Mutating an antibody Fv against an NTF2 domain-containing protein

The target was a eukaryotic NTF2 domain-containing protein (residues unprefixed): MEEQVEMVGRAFVDHYYHLFDNDRAALSSLYQPTSILTFEGQKIVGVDDISSKLHQLPFDQSKHLISTIDSQPSSSSGGIMVFVSGSLQLPGEEHQLRFSQMFHLIPTPQGSFFVQNDIFRFNYG

The starting Fv (heavy chain H:, light chain L:, each numbered sequentially) was: VH: EVQLVESGGGLVQPGGSLRLSCAASGFTSSEFSAHWVRQAPGKGLEWVAYIGTLFDTKSYADSVKGRFTISADTSKNTAYLQMNSLRAEDTAVYYCARFGDSLFVVTGMAYWGQGTLVTVSS VL: DIQMTQSPSSLSASVGDRVTITCRASQSIGKYLAWYQQKPGKAPKLLIYSASTLQSGVPSRFSGSRSGTDFTLTISSLQPEDFATYYCQQLESRPFTFGQGTKVEIK

Structure prediction before any mutation:
């Protein structure tokens, strides 16, 4: 049980940030109409609006450097909470931007997972 | 090479039981999702049952609920279909199938076995 | 349960023809639709998933499209090896129902 949750969480993080850094348009496939992204306090609902927000971010040629991944079952229904901490490296920037991101993954009827909730914060400090 | 091989089909009387097996090889993960799909002679495809081993999720078509039980042994990468109280209308070729290999992308059934024939007849 | 209504039930066409097969879902299934090809005595073969994504190894003459709950499989230039029965399947929710099939005969 806990091993399966950790495996899915790690696989998701690898998949998500690979897509973000290399094929950002493909991220839309991870969301559904009920999905909510909160990016630095701004709430965005639904696949099209989330995809548009992610495309507008000035993170071209970004690289996410993952420091920690924590995964927990969110309920008996198979949901998985994934908490990520790391650094965002941008071309031409000396400083890496520290960030935290939380995902709530929900199983689909097909046996896959989608992102129900997505919360992103830069860590200032 | 990825392969799915069904076994356990045969002739059985109404009210009888059979257990089908679907042995998989060439997959790298011990956790899997598996489906049973059947096809009566000269007819179309009918989805029958699903198991996802990660959280032991099971689902059945209404036509087989209460009579069929899907199960799996992840150590053998094998799925099973226990068929009880068999009826003439259960006569079909039974296929096992799996989706393409992705936790985060919904695909179709990319992998199929050769099928095993179940004949329910007096 | 979601019913998939497939049309036509059968068709005859010549090599080189454009062939179109349709499926209608009884309710919204988003893009969660797959197309399969089945030849006599063989297991089905996945052609298209997510309504329009071509499976690896499938010839580019096959394509899929969606308009609302209506889905279309197109074979742009029919070949002799395309003689088969074609099925759609919805993958939105269990039970993952199939259409009744379309038999394509080459003349």
């Amino acid at each position: 049980m806990e091993e399966q949750v950790e495996m899915v969480g790690r696989a998701f993080v690898d998949h998500y940030y690979h897509l973000f850094d290399n094929d950002r348009a493909a991220l839309s496939s991870l969301y559904q109409p009920t999905s909510i992204l909160t990016f630095e306090g701004q709430k965005i609902v639904g696949v099209d609006d989330i995809s548009s927000k992610l495309h507008q971010l000035p993170f071209d040629q970004s690289k996410h450097l993952i420091s920690t991944i924590d995964s927990q079952p969110s309920s008996s229904s198979g949901g998985i909470m994934v908490f990520v901490s790391g650094s965002l490296q941008l071309p031409g920037e000396e400083h890496q931007l520290r960030f935290s991101q939380m995902f709530h993954l929900i199983p689909t009827p097909q046996g896959s997972f989608f992102v129900q909730n997505d919360i992103f914060r830069f860590n200032y400090g | 090479e990825v392969q799915l091989v069904e076994s356990g089909g045969g002739l059985v009387q109404p009210g009888g039981s059979l257990r089908l097996s679907c042995a998989a090889s060439g997959f790298t993960s011990s956790e899997f999702s598996a489906h049973w799909v059947r096809q009566a002679p000269g007819k179309g495809l009918e989805w029958v049952a699903y198991i996802g081993t990660l959280f032991d999720t099971k689902s059945y078509a209404d036509s087989v609920k209460g009579r069929f039980t899907i199960s799996a042994d992840t150590s053998k990468n094998t799925a099973y279909l226990q068929m009880n109280s068999l009826r003439a209308e259960d006569t079909a070729v039974y296929y096992c199938a799996r989706f393409g290999d992705s936790l985060f992308v919904v695909t179709g059934m990319a992998y199929w076995g050769q099928g095993t024939l179940v004949t329910v007849s007096s | 349960d979601i019913q998939m209504t497939q049309s036509p039930s059968s068709l005859s066409a010549s090599v080189g023809d454009r062939v179109t097969i349709t499926c209608r879902a009884s309710q919204s299934i988003g893009k969660y639709l797959a197309w399969y090809q089945q030849k006599p005595g063989k297991a089905p073969k996945l052609l298209i998933y997510s309504a329009s994504t071509l499976q690896s190894g499938v010839p580019s003459r096959f394509s899929g499209s969606r308009s609302g709950t209506d889905f279309t499989l197109t074979i742009s230039s029919l070949q002799p090896e395309d003689f088969a029965t074609y099925y759609c399947q919805q993958l939105e929710s269990r039970p993952f129902t199939f259409g009744q099939g379309t038999k394509v005969e080459i003349k």

All structures, gains, losses and ties described here were computed rather than measured.

The first design, H:E31K + H:S102T, was computed to be strongly unfavorable relative to the starting Fv. H:E31 in CDR-H1 had rested against helical Q4, while H:S102 in CDR-H3 had only grazed S112. The mutant could not be placed reliably on the target, so no new contacts explained the drop. The starting Fv remained the current lead.

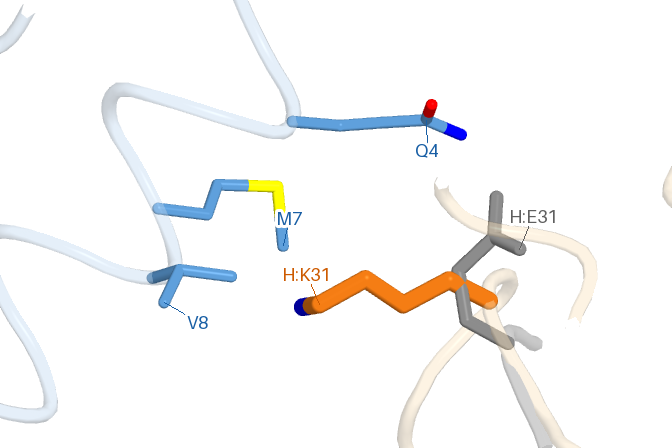
H:E31K beside Q4, M7 and V8, with the old side chain gray, the new one orange and target residues blue. The close-ups each come from a single predicted structure, whose polar contacts are dashed; the text counts only contacts that most of the models share.

H:L54Y + H:F55T + H:F99T + H:V106N was computed to be highly unfavorable. In CDR-H2, H:Y54 kept Q4 and F113 and added V8, G78 and I80, but H:T55 traded M1, G78 and F113 for P107. In CDR-H3, H:T99 nearly lost Q110, while H:N106 still lay against it. The tyrosine's wider reach may not have offset replacing three hydrophobic side chains with polar ones.

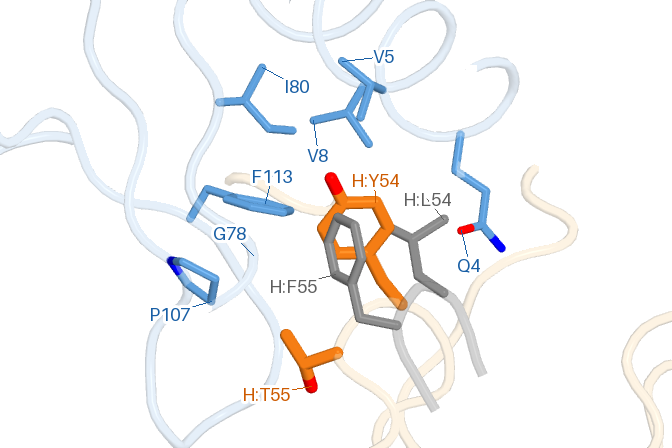
H:L54Y + H:F55T among Q4, V8, G78, I80, P107 and F113.

For H:F99Y + H:V106I, the computed effect was very unfavorable. Both original residues had leaned on Q110 in a target loop, and the variant had no dependable binding geometry. Each replacement was a little larger, so crowding was a possible, unconfirmed cause.

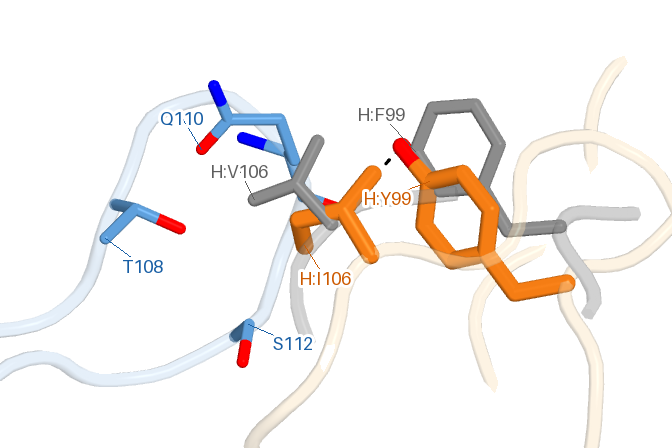
H:F99Y + H:V106I near T108, Q110 and S112.

H:E31I + H:V105L + L:L91V + L:S93E was computed to be favorable and became the current lead. H:I31 kept Q4 and added M7, plausibly because a nonpolar side chain suited that helix face better than glutamate. H:L105 made a backbone hydrogen bond to S112, which valine had only brushed. In CDR-L3, L:V91 retained the backbone hydrogen bond to Q110, and L:E93 stayed at the fringe of P109. No single mutation could be given the credit.

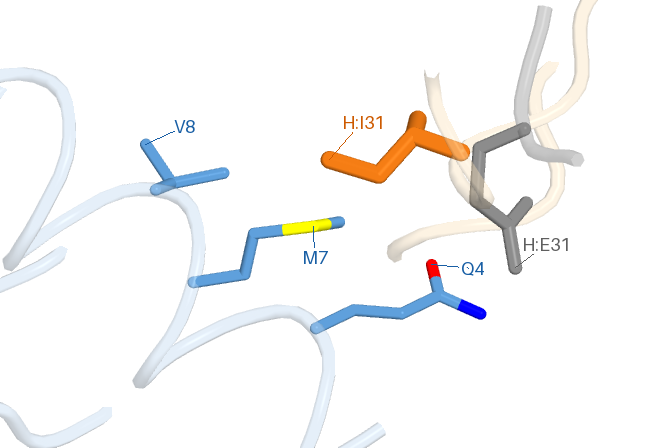
H:E31I alongside Q4, M7 and V8.

Against that lead, L:E93R + L:F96Y was computed to be sharply unfavorable. L:E93 had hardly reached P109, whereas L:F96 had covered both P109 and Q110. No trustworthy complex emerged to show whether the charge reversal or the added hydroxyl mattered more.

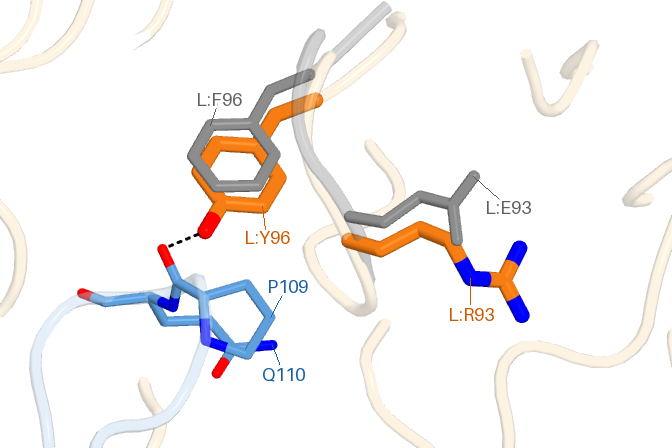
L:E93R + L:F96Y next to P109 and Q110.

The computed result for H:T53L + L:R94L was unfavorable. H:T53 had skimmed Q4, and its replacement found no consistent partner. L:L94 still sat against P109 but lacked the arginine's hydrogen bond to that residue's backbone. Elsewhere, H:H35 gained a hydrogen bond to the P109 backbone, H:Y50 met P109 and H:F55 reached G79. However, H:I31 lost M7, H:F55 lost F113 and H:F104 lost V8, suggesting a rearrangement that cost useful hydrophobic packing.

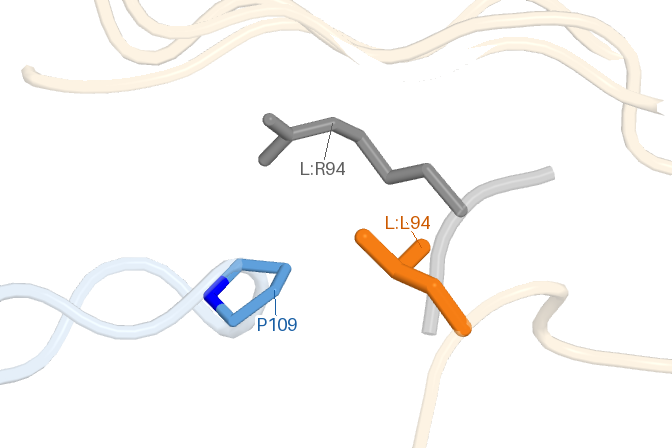
L:R94L beside P109.

H:F55N + H:L103R was computed to be unfavorable by a wide margin. In the current lead, H:F55 nestled among M1, G78, I80 and F113, and H:L103 formed a backbone-to-backbone hydrogen bond with F113. An amide and a charge probably suited these largely nonpolar surroundings poorly, although the mutant's placement was too uncertain to check.

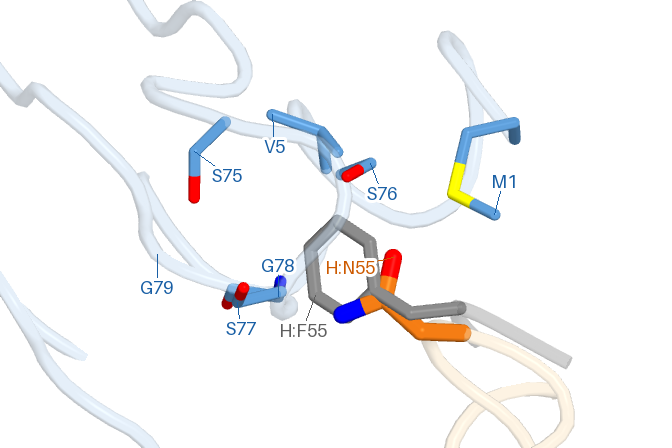
H:F55N with M1, V5 and the stretch from S75 to G79.

Combining H:F55H + L:R94Y gave a strongly unfavorable computed result. It put a more polar ring where H:F55 had met M1, I80 and F113, and removed the arginine that bonded to the P109 backbone. Without a credible model of the complex, either change could have been responsible.

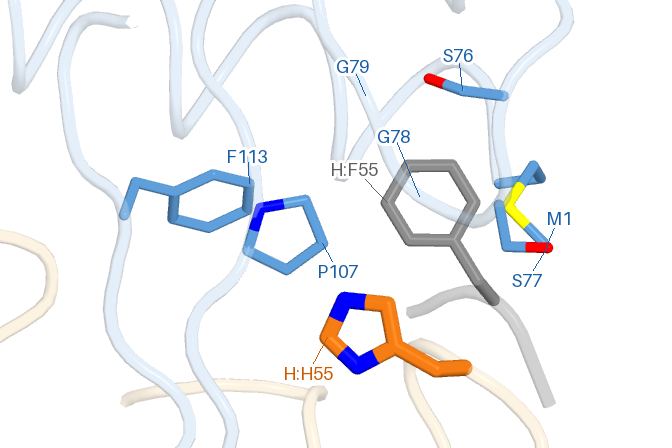
H:F55H near M1, G78, G79, P107 and F113.

H:F55L + H:V106A + L:Y32D + L:F96I was computed to be very unfavorable. Three packing side chains shrank together: H:F55 at the M1 patch, H:V106 on T108 and Q110, and L:F96 on P109 and Q110. L:Y32 in CDR-L1 had made only glancing contact with Q32. Lost surface coverage was a reasonable guess, but the new contacts could not be established.

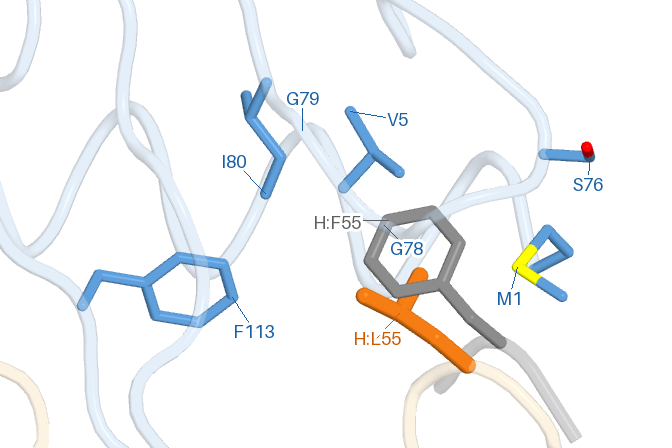
H:F55L among M1, V5, G78, I80 and F113.

With H:L54K + H:L105S + L:V91L + L:E92H, the computed change was heavily unfavorable. H:L54 had lain against Q4 and F113, while the other three had made backbone hydrogen bonds, H:L105 to S112 and the light-chain pair to Q110. Bringing a lysine charge toward F113 may have been costly, though no convincing bound arrangement was found.

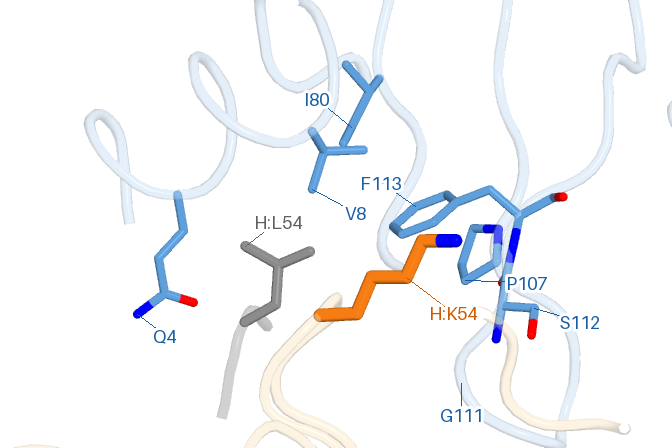
H:L54K, with the variant laid onto the earlier design's pose, near Q4, V8, I80 and F113.

H:S102N + L:E92L was computed to be favorable, and both mutations joined the current lead. H:S102 had by then acquired a backbone hydrogen bond to S112, whereas H:N102 only lightly touched S112 and H15. L:L92 preserved the glutamate's backbone hydrogen bond to Q110, an interaction needing no particular side chain. These contacts did not explain the gain.

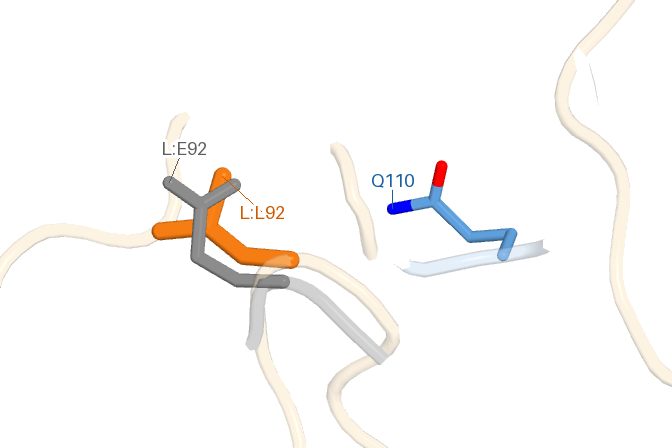
L:E92L next to Q110.

The pair H:S30D + H:F55H was computed to be severely unfavorable. H:D30 stayed against M7 as the serine had, but H:H55 held no lasting contact where phenylalanine had engaged M1, G78, I80 and F113. H:I31 also came away from Q4 and V8, and H:L105 lost its bond to S112. Losing the phenylalanine may have loosened the wider interface, though the aspartate could have contributed.

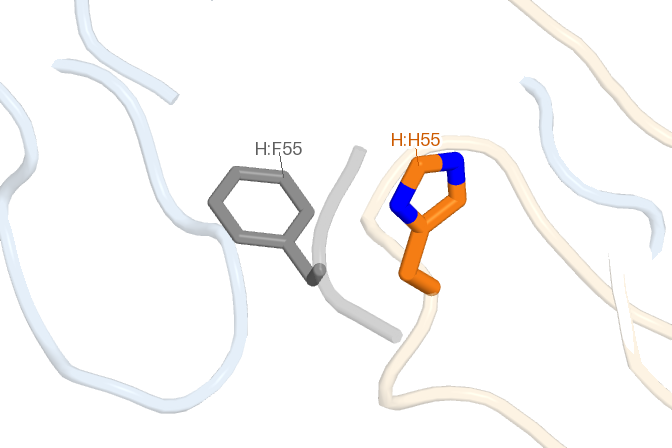
H:F55H, with the old binder laid onto the new pose and no target residue close enough to be drawn.

H:S30A + L:E93I was computed to be roughly neutral and was not carried forward. H:A30 kept M7 and added V8, and L:I93 remained as marginal to P109 as the glutamate had been. H:L103 picked up V8 while H:I31 gave it up, so packing on the helix seemed merely redistributed.

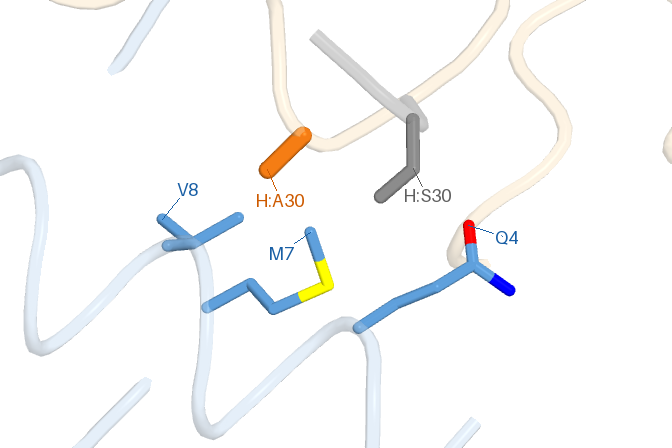
H:S30A alongside Q4, M7 and V8.

For H:S29L + H:F99N, the computed effect was favorable, making this the current lead. Neither residue at H:29 contacted the target consistently. H:N99 exchanged the ring's packing on Q110 for faint contact with Q110, G111 and S112. Meanwhile H:S33 gained a hydrogen bond to the Q110 backbone, H:Y50 settled against Q110 and H:S30 reached Q4, although H:L54 lost F113 and H:L105 lost its bond to S112. Asparagine may have let the target loop reseat, but the effect of H:S29L was not separated, and the similarly small H:T99 had appeared in a strongly unfavorable combination.

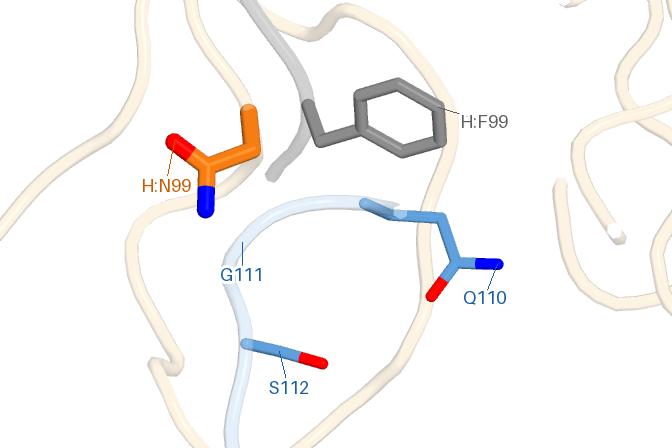
H:F99N beside Q110, G111 and S112.

H:S33R + H:F104R was computed to be highly unfavorable. H:S33 had supplied the new bond to Q110, and H:F104 had lain across V8, A11, F12, H15 and F113. The mutant's position was unresolved, but long, charged arginines were probably poor substitutes for a compact polar residue and a well-packed ring.

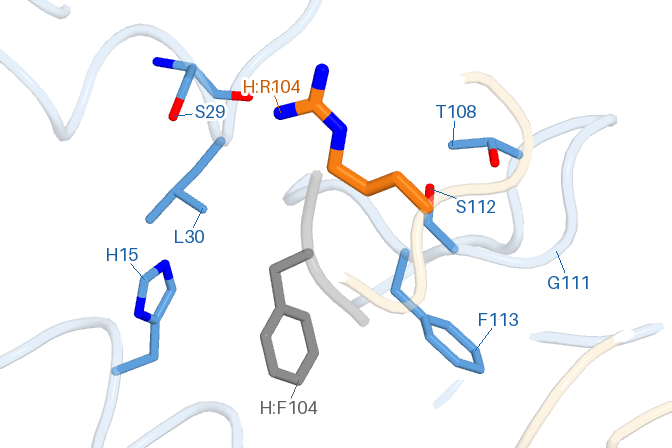
H:F104R, with the variant laid onto the earlier design's pose, near H15, S29, L30 and F113.

H:N99Q + H:F104M gave a strongly unfavorable computed outcome. H:Q99 turned a faint contact into a hydrogen bond with the G111 backbone. H:M104 kept F12, H15 and F113 and added L30, but left V8 and A11. H:N102 gained packing on H15 and H:L105 recovered its bond to S112, while H:L54 lost V5. The extra hydrogen bonds may have been worth less than the flat ring's fit against the helix, though neither mutation was tested alone.

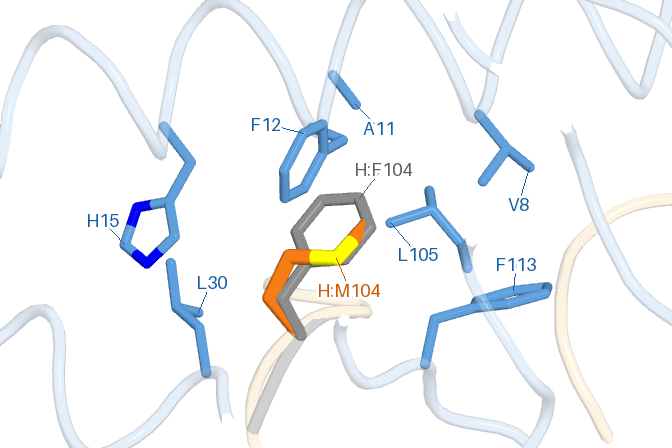
H:F104M among V8, A11, F12, H15, L30 and F113.

The best design overall carried H:S29L + H:E31I + H:F99N + H:S102N + H:V105L + L:L91V + L:E92L + L:S93E. It was computed to be far more favorable than the start, with a confidently predicted interface.

Its sequence was: VH: EVQLVESGGGLVQPGGSLRLSCAASGFTLSIFSAHWVRQAPGKGLEWVAYIGTLFDTKSYADSVKGRFTISADTSKNTAYLQMNSLRAEDTAVYYCARNGDNLFLVTGMAYWGQGTLVTVSS VL: DIQMTQSPSSLSASVGDRVTITCRASQSIGKYLAWYQQKPGKAPKLLIYSASTLQSGVPSRFSGSRSGTDFTLTISSLQPEDFATYYCQQVLERPFTFGQGTKVEIK

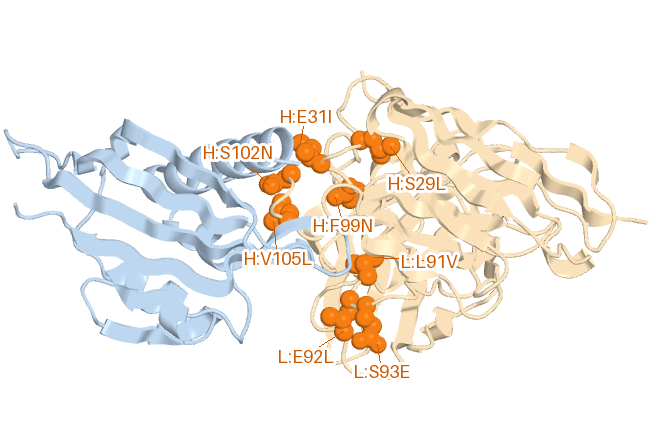
The whole final complex, with the target pale blue, the binder pale orange and side chains that differ from the start as orange spheres.

Taken together, the predictions favored hydrophobic coverage of the target's N-terminal helix and its neighbors. In the best design, H:F104 spanned V8, A11, F12, H15 and F113, and H:F55 covered M1, G78, G79 and P107. Nonpolar H:I31 and H:L54, with small H:S30, gathered around Q4, while H:N102 offered an amide hydrogen bond to H15.

Along the loop from T108 to F113, the predictions favored hydrogen bonds backed by packing. L:R94, H:S33 and H:Y50 supplied polar groups to the backbones of P109, Q110 and G111, respectively. H:V106 and L:F96 provided nonpolar contact, with compact H:N99 nearby. L:V91 and L:L92 bonded to Q110, and H:L103 to F113, through their own backbones, so loop shape probably mattered there.

The predictions went against every design that replaced H:F55, H:F104, H:V106, L:R94 or L:F96, even conservatively, and against those placing positive charge at H:31, H:33, H:54, H:103 or H:104. Because mutations always came in groups, these were cautions drawn from combinations, with the most repeated evidence favoring phenylalanine at H:55.